The target is a thioredoxin-dependent peroxiredoxin from Archaea, an enzyme that reduces peroxides; the sequence here may cover just one domain. Its binding site combines a leucine-bearing loop, the start of a cysteine-containing helix and several positively charged side chains.

Target sequence: MASLLAPGTVAPDFTARDQDGNPVRLEDLRGRPVVLYFYPADDTPGCTREACAFRDRIEAFRSAGALVFGVSTQDEASHREFRDKYALNFPLLADPTKELSRRYNALGLLGVAKRVTYVIGPEGTIRAAFQKVDPKAHEREALRAVAAIQGGTP

Starting binder, a 65-residue minibinder of three helices: SEQELREFRERVSQMSKQEVLDGLMEDIETAYQEGETEEEKAEAVARVIRLFRKHARIAFKKLNQ

A model of the two together, with the target as the first chain:
């Protein structure tokens, strides 16, 4: 199994649709930090805790100019239901072909996404990558990395 | 599903047995982290093991001959 993409690597481009069918293309997000977190499945206890942590802190990410996206290999309808059930306030990207997960070395043996989080800088390179962190800790580590990108605000 | 079995077979056809075992252990660890209670952890891991056994029985039948 491949290692996480290293900091400094150009983030693989992608186009994926969110839970409402809206296309999201990484190249169009230049100028802003991007948190791209992969999770195994909608509406499981760990994935729910992780998504809720990002939801509860979304204003901190927005204040830092960052965008947050969750990714799993389930489809748009599953993501829409998950979004609605927990009042999630950031896009969930559908990856049913598994190509996005594969490009980020986030695809597990059995075809579900691993729990990994990437922070992509506004220039389009990987600035941080995490795996094997408590589901509730991914939000904190991502926000810390985003803050480091913003650096010395007065 | 039949599509998931085909995709699994394609993935493992390019892997050594050790690489498959390493991938399985990673999937188990991910599932274990899904649960917060002992019961949730056990169920999540059991699902991964059952799915792997189903897929592996088919995928590795030829390799053990």
């Amino acid at each position: 199994m491949a290692s996480l993409l290293a900091p400094g690597t150009v983030a693989p481009d992608f186009t994926a649709r969110d839970q409402d069918g809206n296309p999201v293309r990484l190249e169009d997000l230049r100028g802003r930090p991007v948190v791209l977190y992969f999770y195994p499945a909608d509406d499981t206890p760990g994935c729910t805790r992780e998504a809720c942590a990002f939801r509860d802190r979304i204003e901190a990410f927005r204040s830092a100019g960052a965008l947050v996206f969750g990714v799993s290999t389930q489809d748009e309808a599953s993501h829409r239901e998950f979004r609605d059930k927990y009042a999630l306030n950031f896009p969930l990207l559908a990856d049913p072909t598994k190509e996005l997960s594969r490009r980020y070395n986030a695809l597990g043996l059995l075809g579900v996404a691993k729990r990994v989080t990437y922070v992509i800088g506004p220039e389009g390179t990987i600035r941080a990558a995490f795996q094997k962190v408590d589901p509730k800790a991914h939000e904190r580590e991502a926000l810390r990395a985003v803050a480091a990108i913003q650096g010395g605000t007065p | 599903s039949e599509q998931e079995l085909r995709e699994f077979r394609e993935r493992v056809s390019q892997m050594s047995k050790q690489e498959v075992l390493d991938g399985l252990m990673e999937d188990i660890e991910t599932a274990y982290q899904e649960g917060e209670t002992e019961e949730e952890k056990a169920e999540a891991v059991a699902r991964v093991i059952r799915l792997f056994r189903k897929h592996a029985r088919i995928a590795f039948k030829k390799l053990n001959q």

All structures and binding outcomes here are computed predictions, untested by experiment. Each swap is made in the working design, the best binder so far, and judged against it.

## Design 1: Glu29

The binder's Glu29, in helix 2, forms a salt bridge with target Lys132. What is the expected outcome of swapping glutamate 29 to arginine? Probably unchanged binding, so the swap is not kept. Arg29 finds no lasting contact, which suggests that the bridge contributes little.

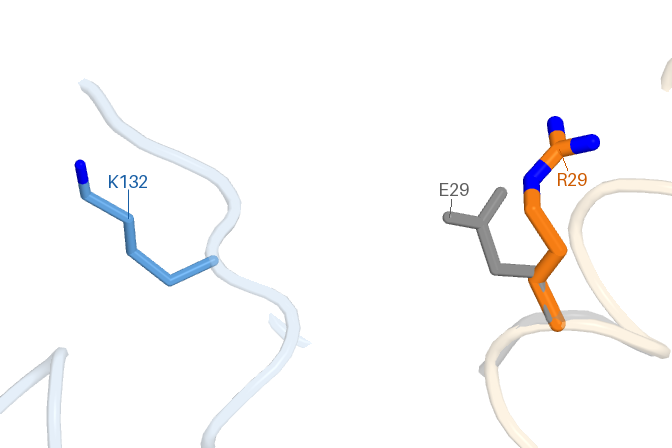
Glutamate 29 to arginine beside Lys132, with the old side chain gray, the new one orange and target residues blue. Throughout, dashed lines are the polar contacts of just the one model drawn; the text counts only contacts that most of the models share.

## Design 2: Arg11 and Glu34

Binder Arg11, in helix 1, hydrogen-bonds to the target's Leu109 backbone, while Glu34, in helix 2, bonds to target Thr44 and pairs with Arg115. Is swapping arginine 11 to serine and glutamate 34 to lysine worth pursuing? No, predicted binding is worse, with no reliable placement on the target. Lysine may repel Arg115 and serine may fall short of the loop, but their effects cannot be separated.

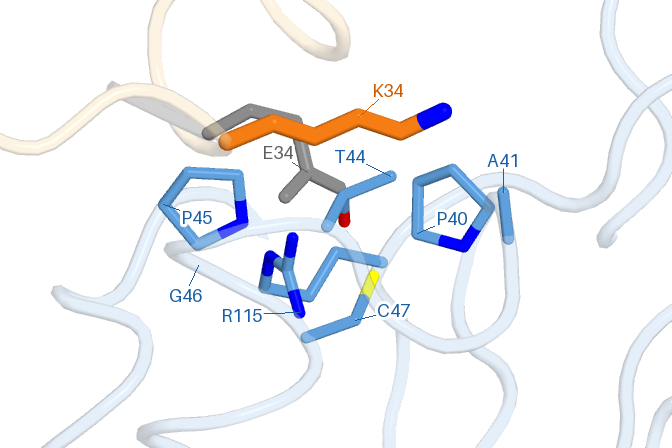
Glutamate 34 to lysine, laid onto the earlier pose near target Thr44 and Arg115.

## Design 3: Phe8

Binder Phe8, in helix 1, rests against target Leu109 and Leu110. After swapping phenylalanine 8 to tyrosine, does the binder attach better? No, it is predicted to attach less well, and its position becomes uncertain. The added hydroxyl may be unwelcome in such greasy surroundings.

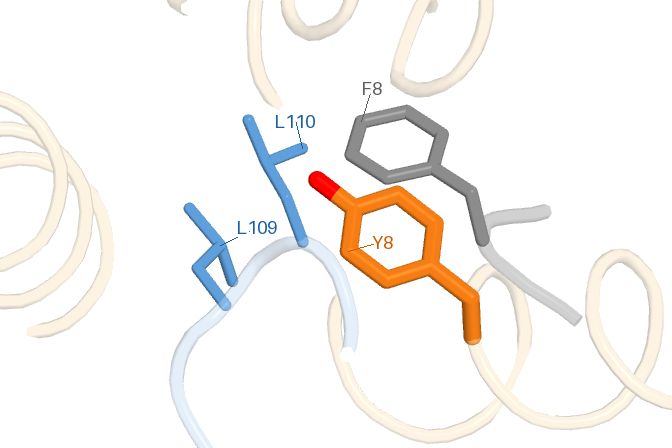
Phenylalanine 8 to tyrosine beside target Leu109 and Leu110.

## Design 4: Arg11

Binder Arg11 reaches the target's Leu109 backbone. Might swapping arginine 11 to tryptophan weaken binding? Yes, poorer binding is expected, and no trustworthy arrangement emerges. A rigid ring may fit badly where a flexible polar chain lay.

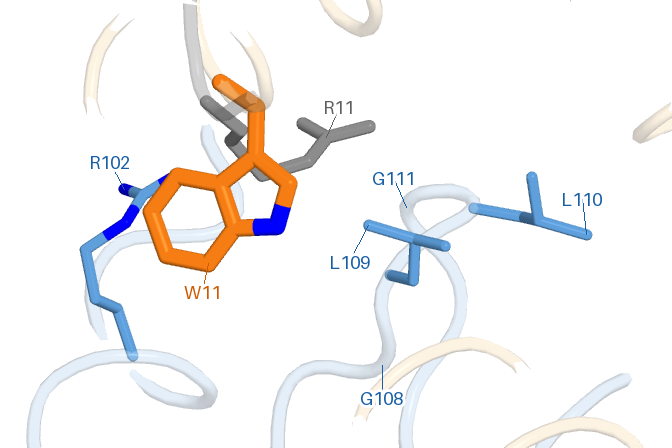
Arginine 11 to tryptophan near target Arg102 and Leu109.

## Design 5: Gly35

Binder Gly35, in the loop after helix 2, grazes target Arg49. What should we expect from glycine 35 to isoleucine? Probably diminished binding, with no dependable pose. The turn may need backbone angles that glycine adopts easily and branched isoleucine resists.

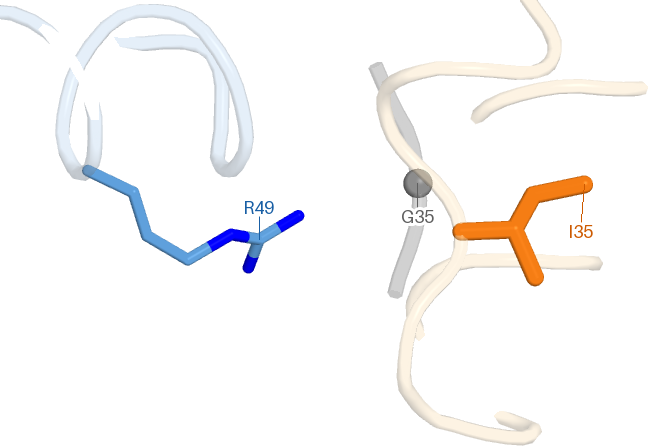
Glycine 35 to isoleucine beside target Arg49.

## Design 6: Glu34

Binder Glu34 contacts target Thr44 and Arg115. Is glutamate 34 to aspartate worth pursuing? Yes, it is predicted to bind better and becomes the working design.

Asp34 keeps both partners, nestles against target Pro45 and Gly46, and adds hydrogen bonds to the Gly46 and Cys47 backbone, while its own backbone bonds to Arg49. The start of a helix exposes backbone NH groups that welcome a negative charge, and the shorter acid apparently fits them better.

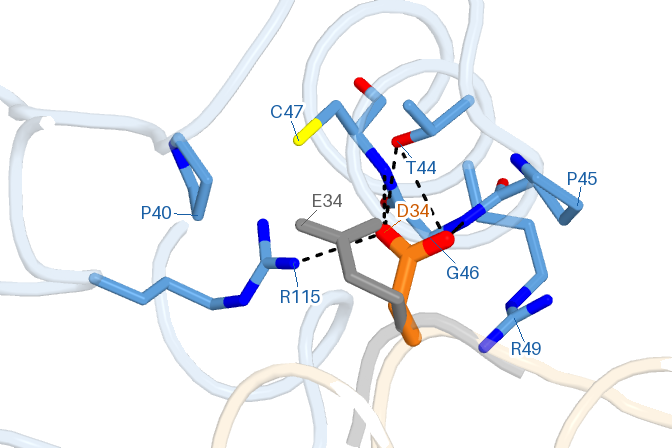
Glutamate 34 to aspartate among target Thr44, Pro45, Gly46, Cys47, Arg49 and Arg115.

## Design 7: Thr30

Binder Thr30, in helix 2, now only brushes target Pro40. Does threonine 30 to glutamine help the binder attach? No, predicted binding is about as before, and threonine stays. Gln30 lies against target Pro40 and Lys114 and bonds to the Ala113 and Arg115 backbone. Pinning down a flexible polar chain may cost as much as these contacts return.

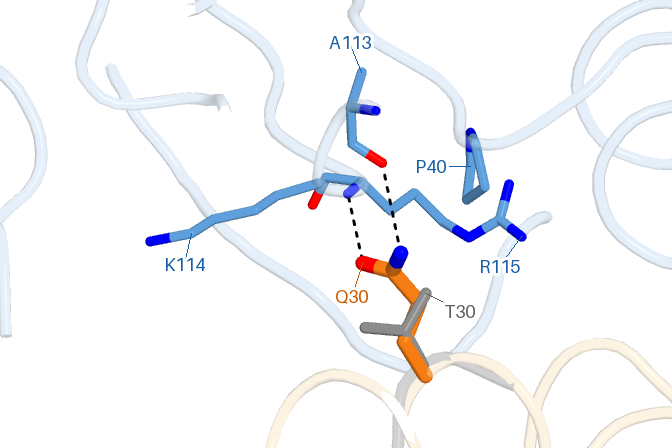
Threonine 30 to glutamine near target Pro40, Ala113, Lys114 and Arg115.

## Design 8: Asp27

Binder Asp27, in helix 2, hydrogen-bonds to the backbone of target Leu109 and Leu110. Might aspartate 27 to asparagine bind more poorly? Yes, that is the prediction. Asn27 leans on Leu110 but loses both bonds. The loop probably needs a carboxylate's two accepting oxygens, which an amide cannot supply.

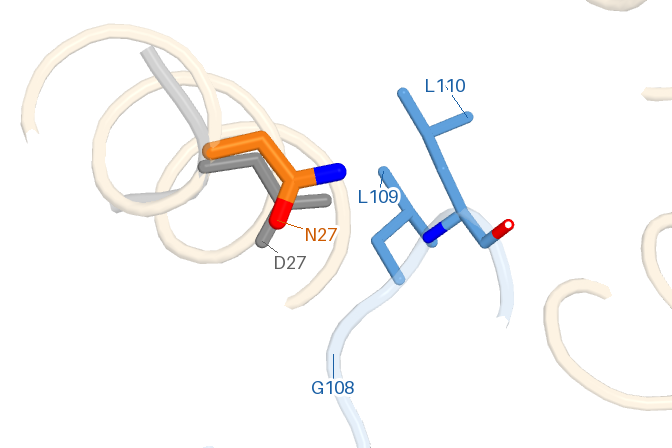
Aspartate 27 to asparagine beside target Gly108, Leu109 and Leu110.

## Design 9: Leu51

Binder Leu51, in helix 3, sits against target Leu110. What is the expected outcome of leucine 51 to lysine? Probably improved binding, so the swap joins the working design. Lys51 keeps that contact and adds a hydrogen bond to the Leu110 backbone. A carbon stem with a polar tip seems to suit the edge of this patch.

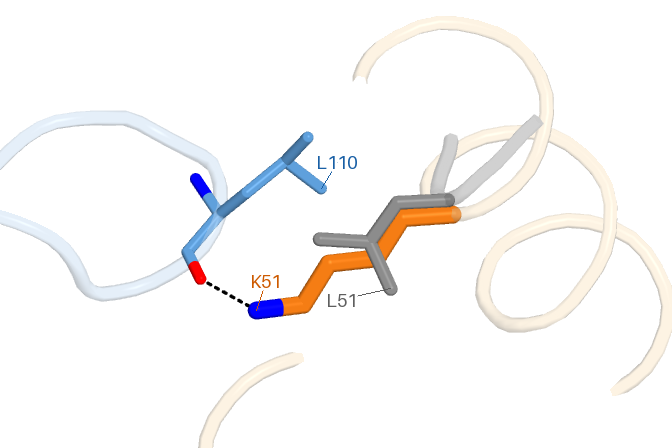
Leucine 51 to lysine beside target Leu110.

## Design 10: Phe8 and Glu26

Binder Phe8 touches both target leucines, and Glu26, in helix 2, pairs with target Lys114 and bonds to Gln131. Is combining phenylalanine 8 to tyrosine with glutamate 26 to serine worthwhile? No, predicted binding is far worse. Tyr8 retains only Leu109, and Ser26 merely skims Gln131. Tyrosine was already unfavorable alone; losing the salt bridge may add to the damage.

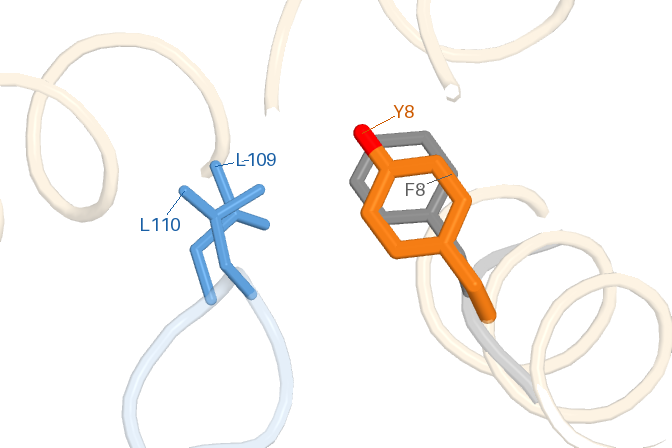
Phenylalanine 8 to tyrosine beside target Leu109 and Leu110.

## Design 11: Ala56

Binder Ala56, in helix 3, has no regular target partner. Does the binder attach better after alanine 56 to isoleucine? Yes, in the prediction, and the swap is carried forward.

Ile56 only grazes target Leu110, but binder Leu24 and Asp27 now press on that leucine, and Glu40 pairs with target Arg49. Binder Lys51 loses its Leu110 contacts, and Phe52 leaves Leu109. The added bulk may help by resettling the helices.

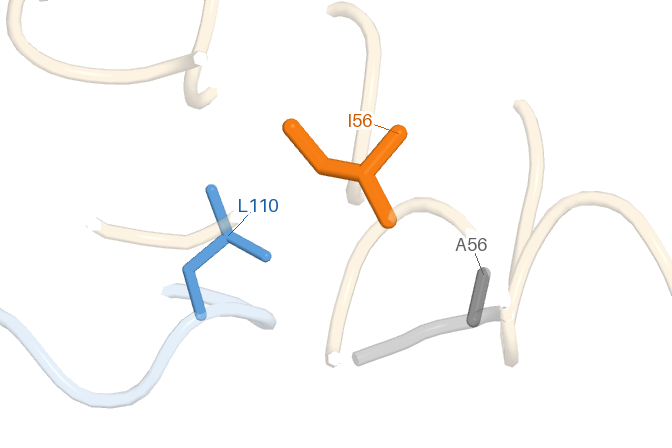
Alanine 56 to isoleucine near target Leu110, with the old binder laid onto the new pose.

## Design 12: Gly23

Binder Gly23, in helix 2, lightly touches target Met1 and Leu109. Might glycine 23 to lysine weaken binding? Yes, much poorer binding is expected, without a credible pose. There is probably no room for a long side chain against the loop, and target Lys114 may repel its charge.

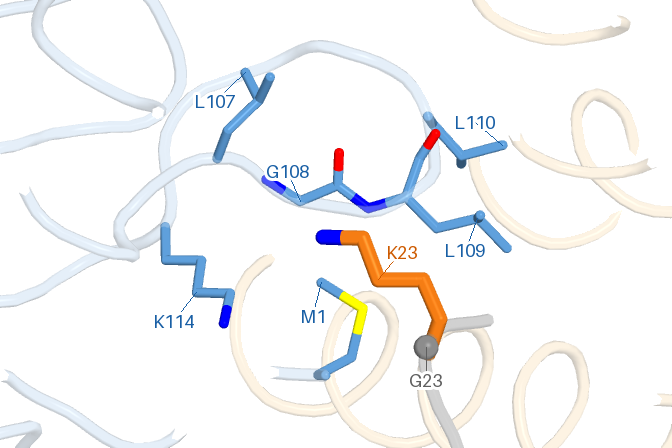
Glycine 23 to lysine, laid onto the earlier pose near target Met1, Leu109 and Lys114.

## Design 13: Gln3

Binder Gln3, early in helix 1, makes no sustained target contact. What should glutamine 3 to glutamate do? Probably leave binding unchanged, so it is not adopted. Glu3 also stays clear of the target, presumably too distant for its charge to matter.

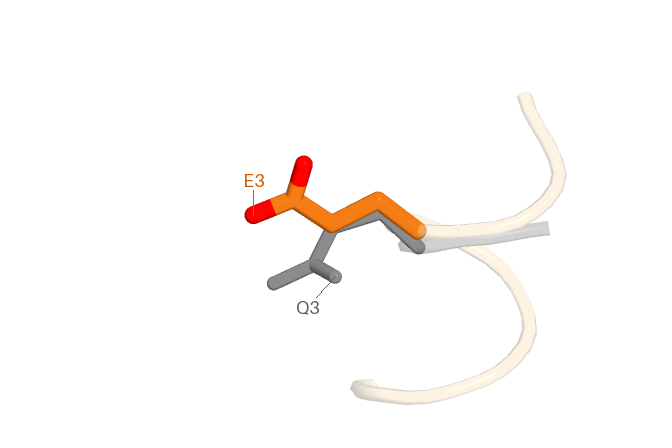
Glutamine 3 to glutamate, with no target residue close enough to draw.

## Design 14: Tyr32 and Ala59

Neither binder Tyr32, in helix 2, nor Ala59, in helix 3, steadily touches the target. Is tyrosine 32 to arginine with alanine 59 to valine worth pursuing? Yes, better binding is predicted, and both enter the working design.

Arg32 remains out of contact, and Val59 just reaches target Leu109. Binder Thr30 and Asp34 settle against target Pro40 and Thr44 respectively, and Gln33 bonds to Arg115, while the contacts of binder Leu24 and Glu40 lapse. The benefit looks indirect and cannot be assigned to either swap.

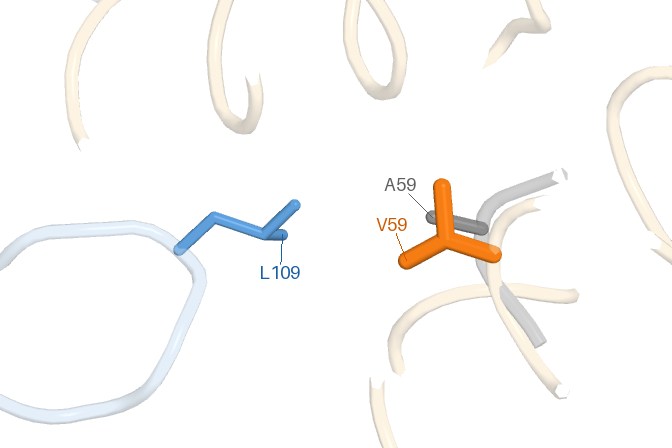
Alanine 59 to valine beside target Leu109.

## Design 15: Phe52

Binder Phe52, in helix 3, covers target Leu110 and Val112. Does phenylalanine 52 to glycine improve attachment? No, the binder is predicted to attach far less well. Gly52 scarcely reaches Leu110, binder Glu26 and Thr30 lose contacts, and binder Arg11 approaches the like-charged target Arg102. Despite some new packing elsewhere, removing the ring probably leaves a cavity and loosens the helix.

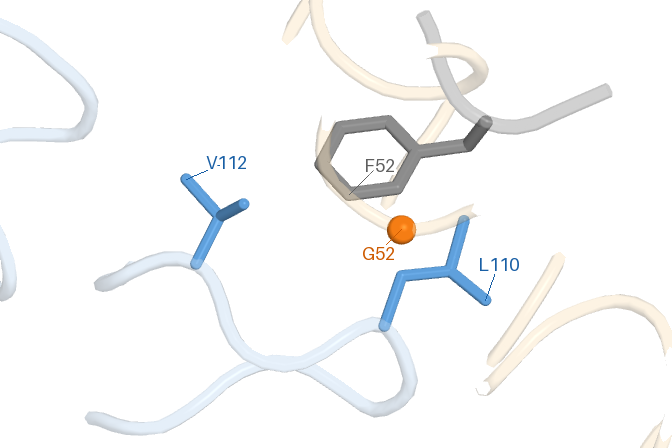
Phenylalanine 52 to glycine beside target Leu110 and Val112.

## Design 16: Glu36

Binder Glu36, in the loop after helix 2, lies along target Arg49 in a salt bridge. Might glutamate 36 to leucine bind more poorly? Yes, weaker binding is expected. Leu36 still touches Arg49, which suggests that the missing charge is what matters.

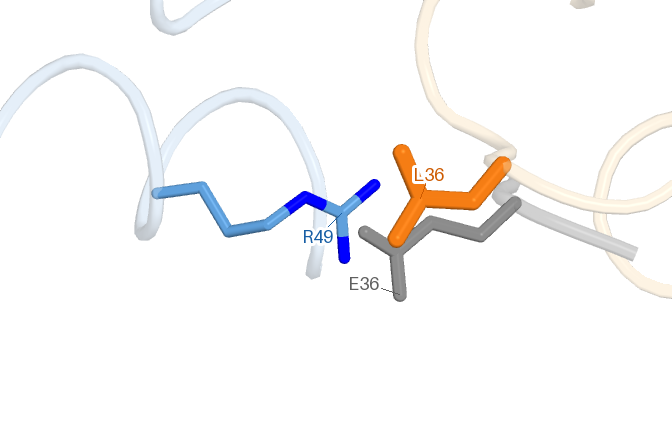
Glutamate 36 to leucine beside target Arg49.

## Design 17: Val20

Binder Val20, in helix 2, makes glancing contact with target Leu109. What is the expected outcome of valine 20 to glutamine? Probably greatly diminished binding.

Gln20 touches Leu109 just as lightly, so local contacts do not explain the drop. Binder Glu7, Arg11 and Lys51 gain contacts, while Asp27, Gln33 and Phe52 lose some. A polar group may disturb the packing between the binder's helices.

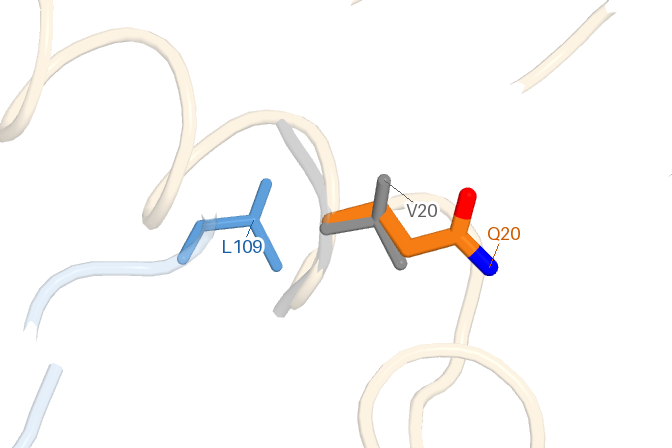
Valine 20 to glutamine beside target Leu109.

## Design 18: Asp34

Binder Asp34 engages target Thr44 through Cys47, Arg49 and Arg115. Is aspartate 34 to glycine worth pursuing? No, predicted binding is far worse. Gly34 keeps only a backbone bond to target Gly46, and binder Gln33 lets go of Arg115. The carboxylate appears to organize this whole corner.

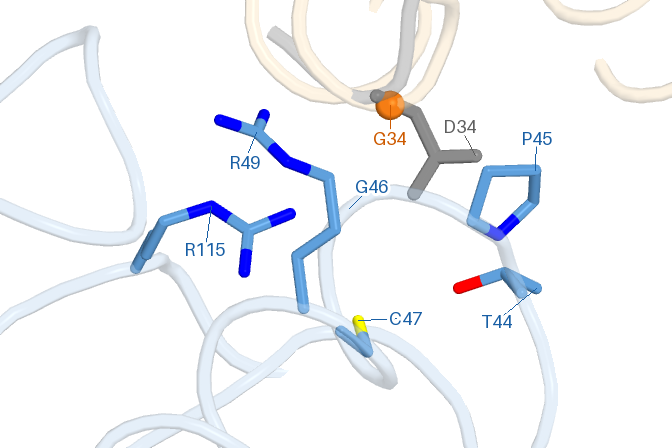
Aspartate 34 to glycine among target Thr44, Pro45, Gly46, Cys47, Arg49 and Arg115.

## What this target wants

Design 14 is the best overall, with a confidently modelled interface and far better predicted binding than the start. It carries glutamate 34 to aspartate, leucine 51 to lysine, alanine 56 to isoleucine, tyrosine 32 to arginine and alanine 59 to valine.

Final binder: SEQELREFRERVSQMSKQEVLDGLMEDIETARQDGETEEEKAEAVARVIRKFRKHIRIVFKKLNQ

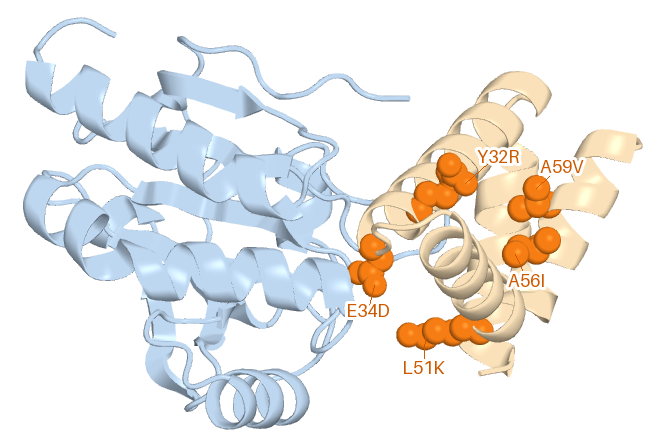
The final complex, with the target pale blue, the binder pale orange and the changed side chains as orange spheres.

The predictions favor two aspartates that grip target backbone: binder Asp34 at Gly46 and Cys47, also pairing with Arg115, and binder Asp27 at Leu109 and Leu110. They favor Glu36 opposite target Arg49 and probably Glu26 opposite Lys114, though the latter is never swapped alone.

Around target Leu109, Leu110 and Val112, they favor hydrophobic cover from binder Phe8 and Phe52, with Val20 and Ile56 as likely support. Binder Lys51 helps when introduced, although its contacts do not persist.

The predictions argue against removing those key acids, placing large side chains on binder Gly23 or Gly35, adding polar groups at binder positions 8 or 20, stripping the ring from 52, or putting tryptophan at 11. The swaps tried at binder positions 3, 29 and 30 make little predicted difference, even where they add contacts.